User: The target is a TPR repeat protein from an unclassified Geomicrobium, possibly just one domain of it: MAKEVADAGILQDEENEQLYVVKSRLEQDDQPDLAKPDLYRALELNPGNFQAAKSLLDLLFEEEETEEMYRVIEKLRDAGEEDPLYTYYKGKAKHLEDEVEEALVLYEEVRNEIRNDGEAMEEFGYLLIENGRRKDGFEALRQAVILQEDNAGLAAYVERLIQED

The starting minibinder, 83 residues long, is: SVRRRLEQFQRQFDAIEVVFTRRMNAAYEEYEEAAAATDDPEELDQLSAKYFYKARRARQRYQHDLASTQRRQAAFLERVARR

Folding the sequences together gives this model.
Amino acid sequence: MAKEVADAGILQDEENEQLYVVKSRLEQDDQPDLAKPDLYRALELNPGNFQAAKSLLDLLFEEEETEEMYRVIEKLRDAGEEDPLYTYYKGKAKHLEDEVEEALVLYEEVRNEIRNDGEAMEEFGYLLIENGRRKDGFEALRQAVILQEDNAGLAAYVERLIQED
Amino acid sequence: SVRRRLEQFQRQFDAIEVVFTRRMNAAYEEYEEAAAATDDPEELDQLSAKYFYKARRARQRYQHDLASTQRRQAAFLERVARR
Repeated sequence: MAKEVADAGILQDEENEQLYVVKSRLEQDDQPDLAKPDLYRALELNPGNFQAAKSLLDLLFEEEETEEMYRVIEKLRDAGEEDPLYTYYKGKAKHLEDEVEEALVLYEEVRNEIRNDGEAMEEFGYLLIENGRRKDGFEALRQAVILQEDNAGLAAYVERLIQED
Repeated sequence: SVRRRLEQFQRQFDAIEVVFTRRMNAAYEEYEEAAAATDDPEELDQLSAKYFYKARRARQRYQHDLASTQRRQAAFLERVARR
């Protein structure tokens, strides 16, 4: 129903980037091969659509397509778009590639933007510990435990770190 | 055919499980090998954090792929039922 309305709208106005964003959201879990072309079209029409950029980068991150993540971020920056969101996604991609030092630099740049995101703070905590900054990493993981309801595995890991201190 | 499509979904589920198991085993083996080569507590902390990160990523990818494949299968079965 909602996809059919979006498809009909696109047939009448192929230049409306919001219709491609709506369509991609409906496709995201069951037809991801269709969601990405629609998100790329939305960004081609309006590079400033942060919702479309975030959705595309989330999909690419879940698929661990780091090279494509970098390309998307570079294209957006070349179009004049600058946002801490893109630095954050670049950091996530670097961490996937085990580029710990580079990932940490990027996370530090956006520390304030991610401080209330439990999953980001968990990743930041691992990065800090991986880079030998145990105390800072412990604090980030402690914050992530507070922010993440029902993450027993993380809570147990943090408790073990306390005992070894 | 319906049967061929259902068999394709089953192969996708099987592959998702294989990939998950391989990633979990690889992360653990990497940790075990590196940990056996050091007595340095700081290095052991670094290795465990990397292991936890990799294990978390493997579980997240598994949950994503499983949910996506389940929804595609359900959508397919709904379309068949409408015919």

Where do the two meet?

Expert: The binder's second helix lies along a largely helical, acidic surface. Its arginines face target carboxylates, including Asp29, Glu64, Glu119, Glu122 and Glu123, while its Phe52 and Tyr53 sit against the target's Tyr126. The first helix contributes Arg23. All structures and binding effects here are computed, not measured in a laboratory.

User: Does the binder variant Glu42→His/Ser68→Asn bind less well than the starting baseline?

Expert: No, it is predicted to bind about as well. Glu42 only grazes the target's Gly132, and histidine finds no stable partner. Ser68 skims the target's Asp29 and Pro32, while asparagine rests against Pro32. The binder's Gln46 also gains a hydrogen bond to the backbone of target Glu130. These peripheral changes seem to matter little, and the baseline stays.

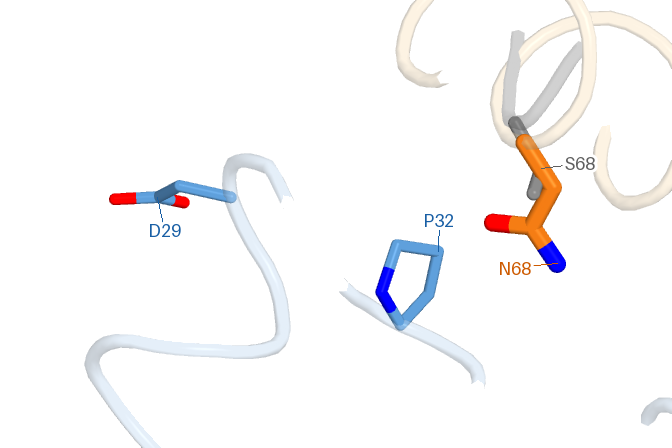
Ser68→Asn near target Asp29 and Pro32, with the old side chain gray, the new one orange and target residues blue. Dashes in these pictures mark polar contacts in a single prediction; the text follows the consensus of the predictions, so the two can differ.

User: Characterise the effect of Phe52→Leu on binding.

Expert: Unfavourable: predicted binding suffers. Phenylalanine lies against the target's Tyr126 and Tyr157, whereas the leucine variant cannot be placed reliably. Leucine keeps the hydrophobicity but lacks a flat ring, which may be what these tyrosines favor.

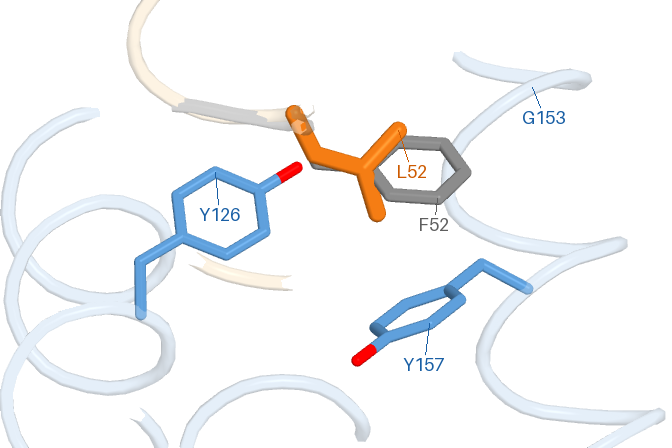
Phe52→Leu beside target Tyr126 and Tyr157.

User: Is Arg56→Ile expected to increase affinity?

Expert: No; a decrease is expected. Arg56 forms salt bridges with the target's Glu119, Glu122 and Glu123. Isoleucine leaves the binding pose uncertain, probably because a short, uncharged side chain cannot complement this acidic cluster.

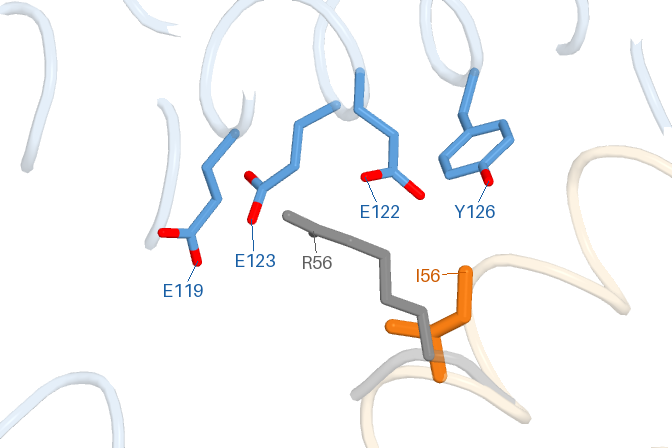
Arg56→Ile facing target Glu119, Glu122 and Glu123.

User: Briefly: Ser48→Leu/Tyr53→Ser and binding?

Expert: The pair is predicted to impair it severely. Ser48 hydrogen-bonds to the target's Tyr157. Tyr53 nestles against target His95 and Tyr126 and hydrogen-bonds to the backbone of Leu96. No dependable pose emerges for the variant. Losing the large ring is a plausible cause, but either mutation could contribute.

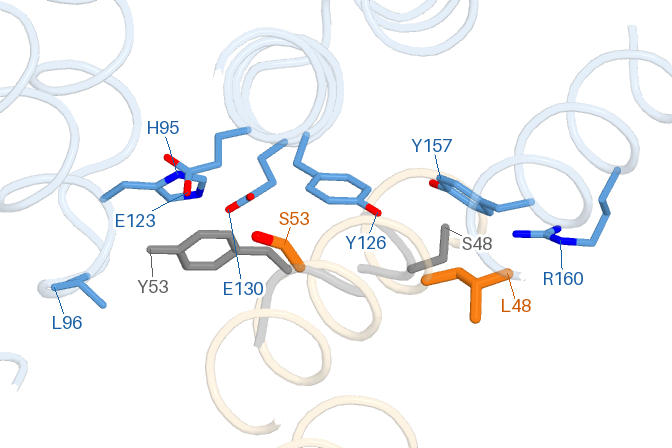
Ser48→Leu/Tyr53→Ser laid onto the baseline's pose, near target His95, Leu96, Tyr126 and Tyr157.

User: Would Asp45→Glu/Arg56→Lys strengthen the binder's grip?

Expert: No, modelled binding stays roughly where it is. Glutamate keeps Asp45's salt bridge to the target's Arg134 and also reaches Phe138 and Leu161. Lysine still touches target Glu122 but loses arginine's salt bridges, while the binder's His64 gains a hydrogen bond to target Glu62. Gains and losses may cancel, or positive charge alone may suffice at 56. Neither mutation is kept.

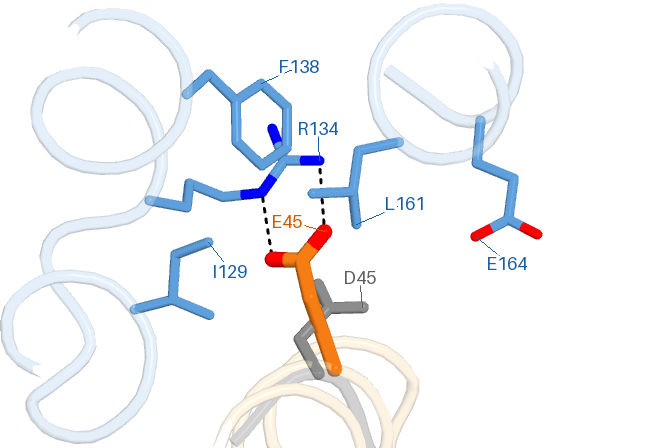
Asp45→Glu near target Arg134, Phe138 and Leu161.

User: Does the Phe52→His/Tyr53→Ala variant bind less well than the baseline?

Expert: Yes, far less well, according to the prediction. Both original rings contact the target's Tyr126, and with them replaced the model finds no convincing arrangement. Histidine retains a ring, whereas alanine gives up Tyr53's bulk and hydroxyl, though this pair alone cannot apportion the loss.

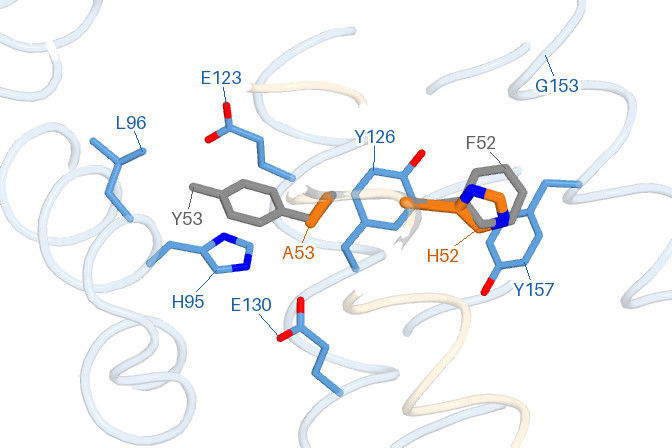
Phe52→His/Tyr53→Ala laid onto the baseline's pose, near target His95, Tyr126 and Tyr157.

User: Characterise the effect of Arg57→Lys.

Expert: Strongly unfavourable: computed binding drops sharply. Arg57 lies against the target's Phe61 and Leu96 and forms a salt bridge with Glu64. Lysine preserves the charge, yet its variant has no trustworthy pose. Arginine's reach and flat guanidinium group may be needed to serve the hydrophobic and acidic neighbours together.

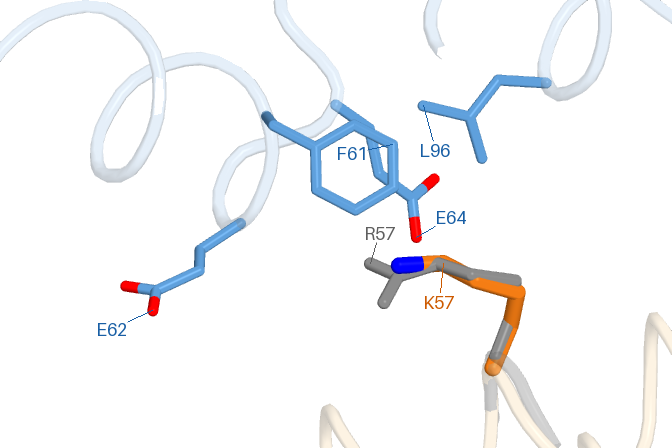
Arg57→Lys among target Phe61, Glu64 and Leu96.

User: Is Arg57→Asn expected to increase affinity?

Expert: No; a decrease is expected, and the pose is unresolved. Asparagine is neutral and probably too short to span target Phe61, Leu96 and Glu64 as arginine does. The contacts do not explain why it costs less than lysine.

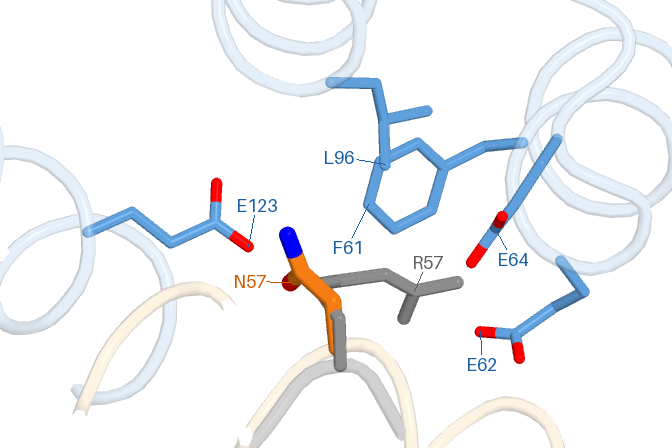
Arg57→Asn laid onto the baseline's pose, near target Phe61, Glu64 and Leu96.

User: Briefly: Lys50→Pro/Arg57→Ile and binding?

Expert: They impair it greatly in the model, leaving no clear placement. Lys50 normally pairs with the target's Asp98 and leans against Glu130. The variant removes that charge along with Arg57's, and proline tends to disrupt a helix, so several causes are possible.

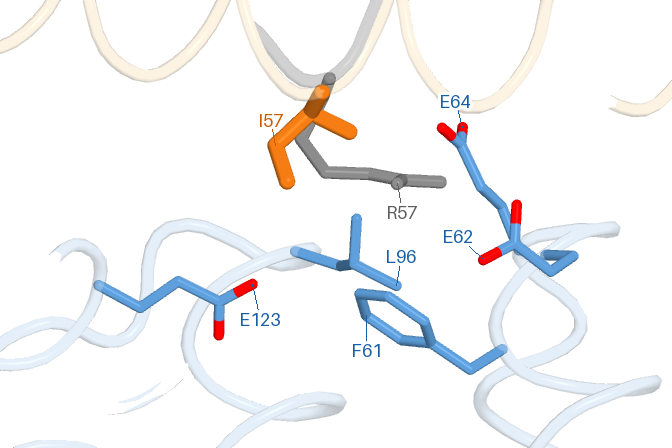
Arg57→Ile laid onto the baseline's pose, near target Phe61, Glu64 and Leu96.

User: Would Phe52→Gln strengthen the grip?

Expert: No, it is predicted to weaken it greatly, and the docking becomes uncertain. Glutamine offers the target's Tyr126 and Tyr157 neither a ring nor much hydrophobic surface, which may explain why it fares worse than leucine.

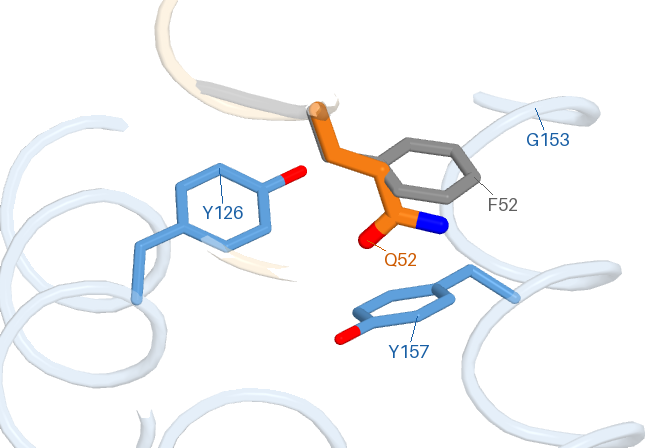
Phe52→Gln laid onto the baseline's pose, beside target Tyr126 and Tyr157.

User: Does the Ala49→Met/Arg71→His variant bind less well than the baseline?

Expert: Yes, much less well in the prediction, with no reliable geometry. Ala49 fits against the target's Tyr126 and Ile129, where methionine may be too bulky. Arg71 forms a salt bridge with target Asp29, which a shorter, mostly neutral histidine is unlikely to preserve. Their separate effects are unknown.

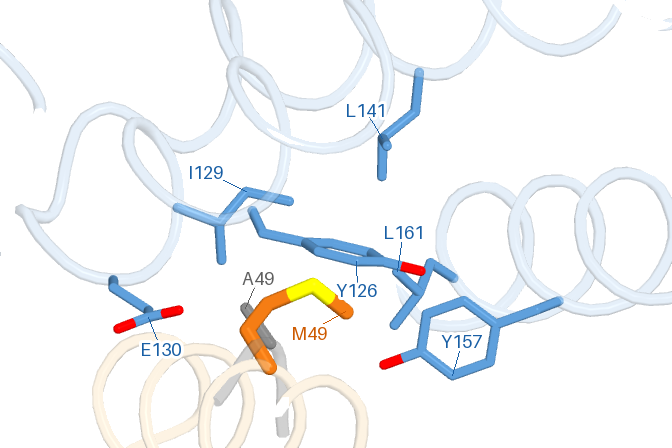
Ala49→Met near target Tyr126 and Ile129.

User: Characterise the effect of Lys50→Asn/Arg57→Met.

Expert: Very unfavourable: modelled binding suffers badly and the pose is in doubt. Methionine could mimic arginine's hydrophobic stem beside target Phe61 and Leu96, but neither new residue can form the original salt bridges to Asp98 and Glu64. Since Arg57 changes too, Lys50's own importance remains open.

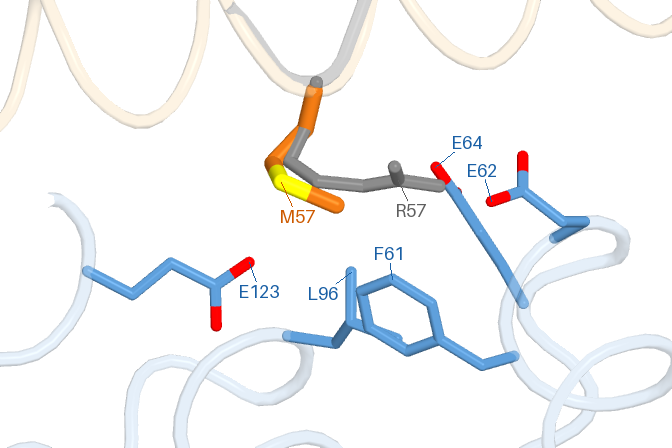
Arg57→Met laid onto the baseline's pose, near target Phe61, Glu64 and Leu96.

User: Is Arg56→Glu expected to increase affinity?

Expert: No; a large decrease is expected, without a credible pose. A negative charge replaces the arginine that bridges target Glu119, Glu122 and Glu123. Repulsion would account for this being more damaging than neutral isoleucine.

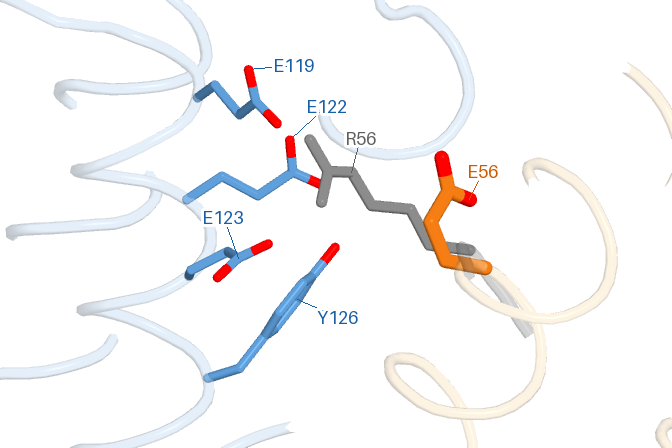
Arg56→Glu facing target Glu119, Glu122 and Glu123.

User: Briefly: Arg61→Leu and binding?

Expert: It is predicted to impair it heavily. Arg61 rests against the target's Glu63 and hydrogen-bonds to its backbone. The leucine variant settles into no definite position, perhaps because a nonpolar side chain suits this run of glutamates poorly.

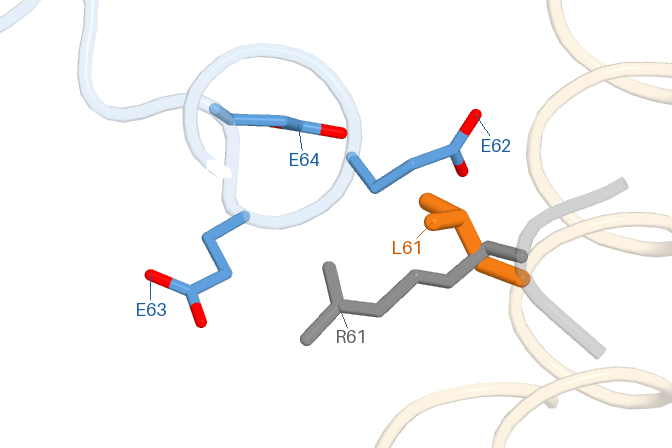
Arg61→Leu beside target Glu62, Glu63 and Glu64.

User: Would Phe52→His/Arg61→Lys strengthen the grip?

Expert: Yes, predicted binding strengthens greatly, and this variant becomes the baseline. Histidine keeps the ring contacts with target Tyr126 and Tyr157. Lysine stays positive but lies against target Glu64 in place of Glu63, and the binder's Ser48 loses its hydrogen bond to Tyr157. These contacts do not explain so large a gain, and neither mutation can be credited alone. Histidine's acceptance here does suggest that Tyr53→Ala drives the loss in the earlier His52 variant.

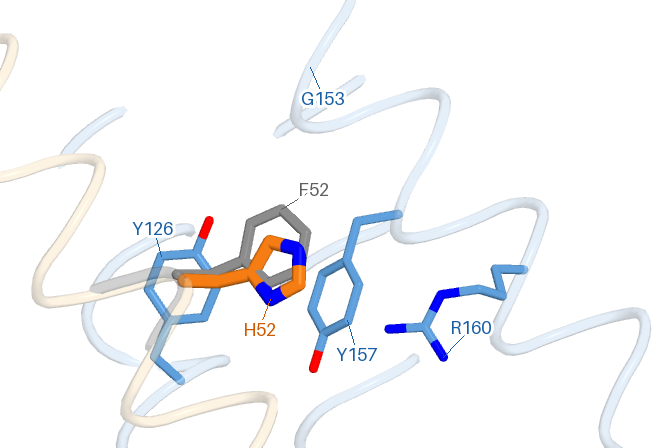
Phe52→His near target Tyr126, Tyr157 and Arg160.

User: Does adding His64→Phe make it bind less well than this new baseline?

Expert: No, it is predicted to bind better, and Phe64 is carried forward with His52 and Lys61. Both rings lie against the target's Glu62. The larger, less polar phenylalanine may cover that residue's aliphatic portion better, though the unchanged partner leaves the reason unclear.

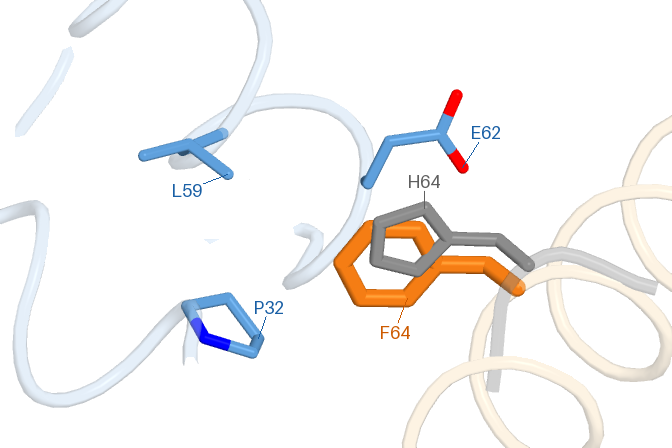
His64→Phe near target Pro32, Leu59 and Glu62.

User: Characterise the effect of Arg57→Glu.

Expert: Highly unfavourable: computed binding falls steeply. In this baseline, Arg57 forms salt bridges with target Glu62 and Glu64 while touching Phe61 and Leu96. Glutamate probably repels those acids, and no well-defined complex results.

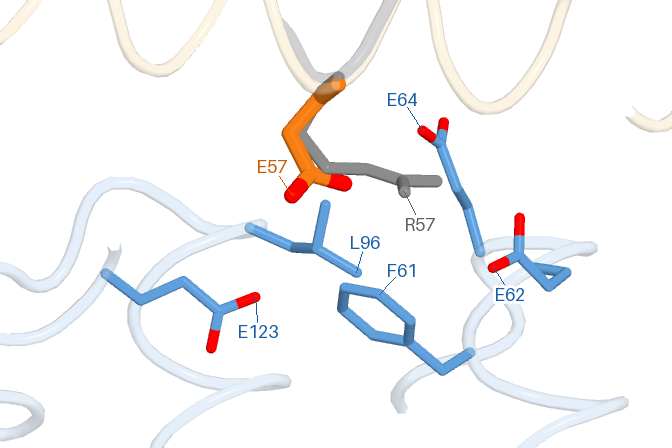
Arg57→Glu laid onto the baseline's pose, near target Phe61, Glu62, Glu64 and Leu96.

User: Is Arg23→Met expected to increase affinity?

Expert: No; a decrease is expected. Arg23 reaches from the first helix to form a salt bridge with the target's Glu64, whereas methionine makes no lasting contact. That charge pair appears useful, so arginine stays.

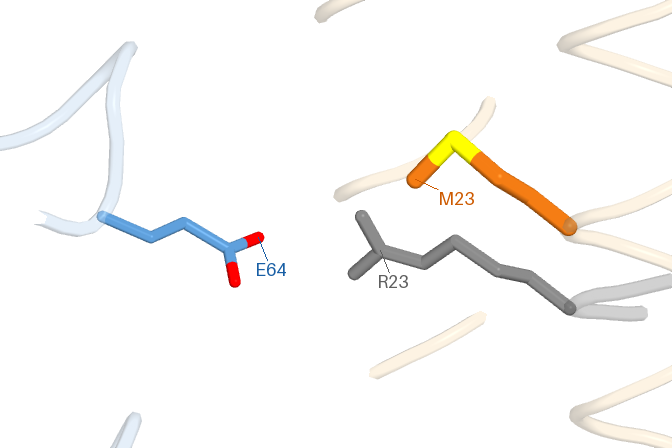
Arg23→Met near target Glu64.

User: Which design comes out best overall?

Expert: The one carrying Phe52→His/Arg61→Lys/His64→Phe, predicted to bind far better than the start, with a confidently modelled interface: SVRRRLEQFQRQFDAIEVVFTRRMNAAYEEYEEAAAATDDPEELDQLSAKYHYKARRARQKYQFDLASTQRRQAAFLERVARR

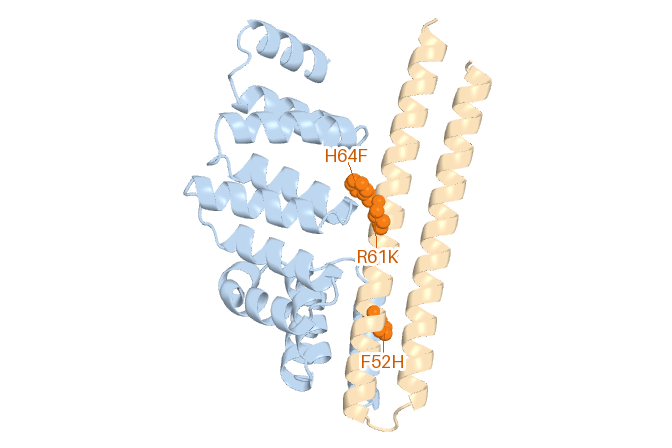
The final complex, with the target pale blue, the binder pale orange and side chains that differ from the start as orange spheres.

User: What does this target want from a binder?

Expert: The predictions favor a helix with a ring-bearing centre and positive charges facing the target's acids. Binder position 52 prefers a flat ring against target Tyr126 and Tyr157; in the final model, His52 also hydrogen-bonds to target Arg160. Tyr53 and a small Ala49 look worth keeping, although both are changed only in pairs. Phenylalanine is preferred to histidine at 64.

Among the binder's charges, Arg57 is the most demanding, since even lysine is predicted to bind far worse. Position 56 favors a positive side chain toward target Glu119, Glu122 and Glu123, position 61 favors one too, with lysine in the best design, and Arg23 helps at target Glu64. Lys50 and Arg71 also meet acids, but their individual value is untested. Positions 42 and 68 appear tolerant.

The predictions argue against acids at 56 or 57, nonpolar replacements for the charges at 23, 56 and 61, and losing the rings at 52 or 53.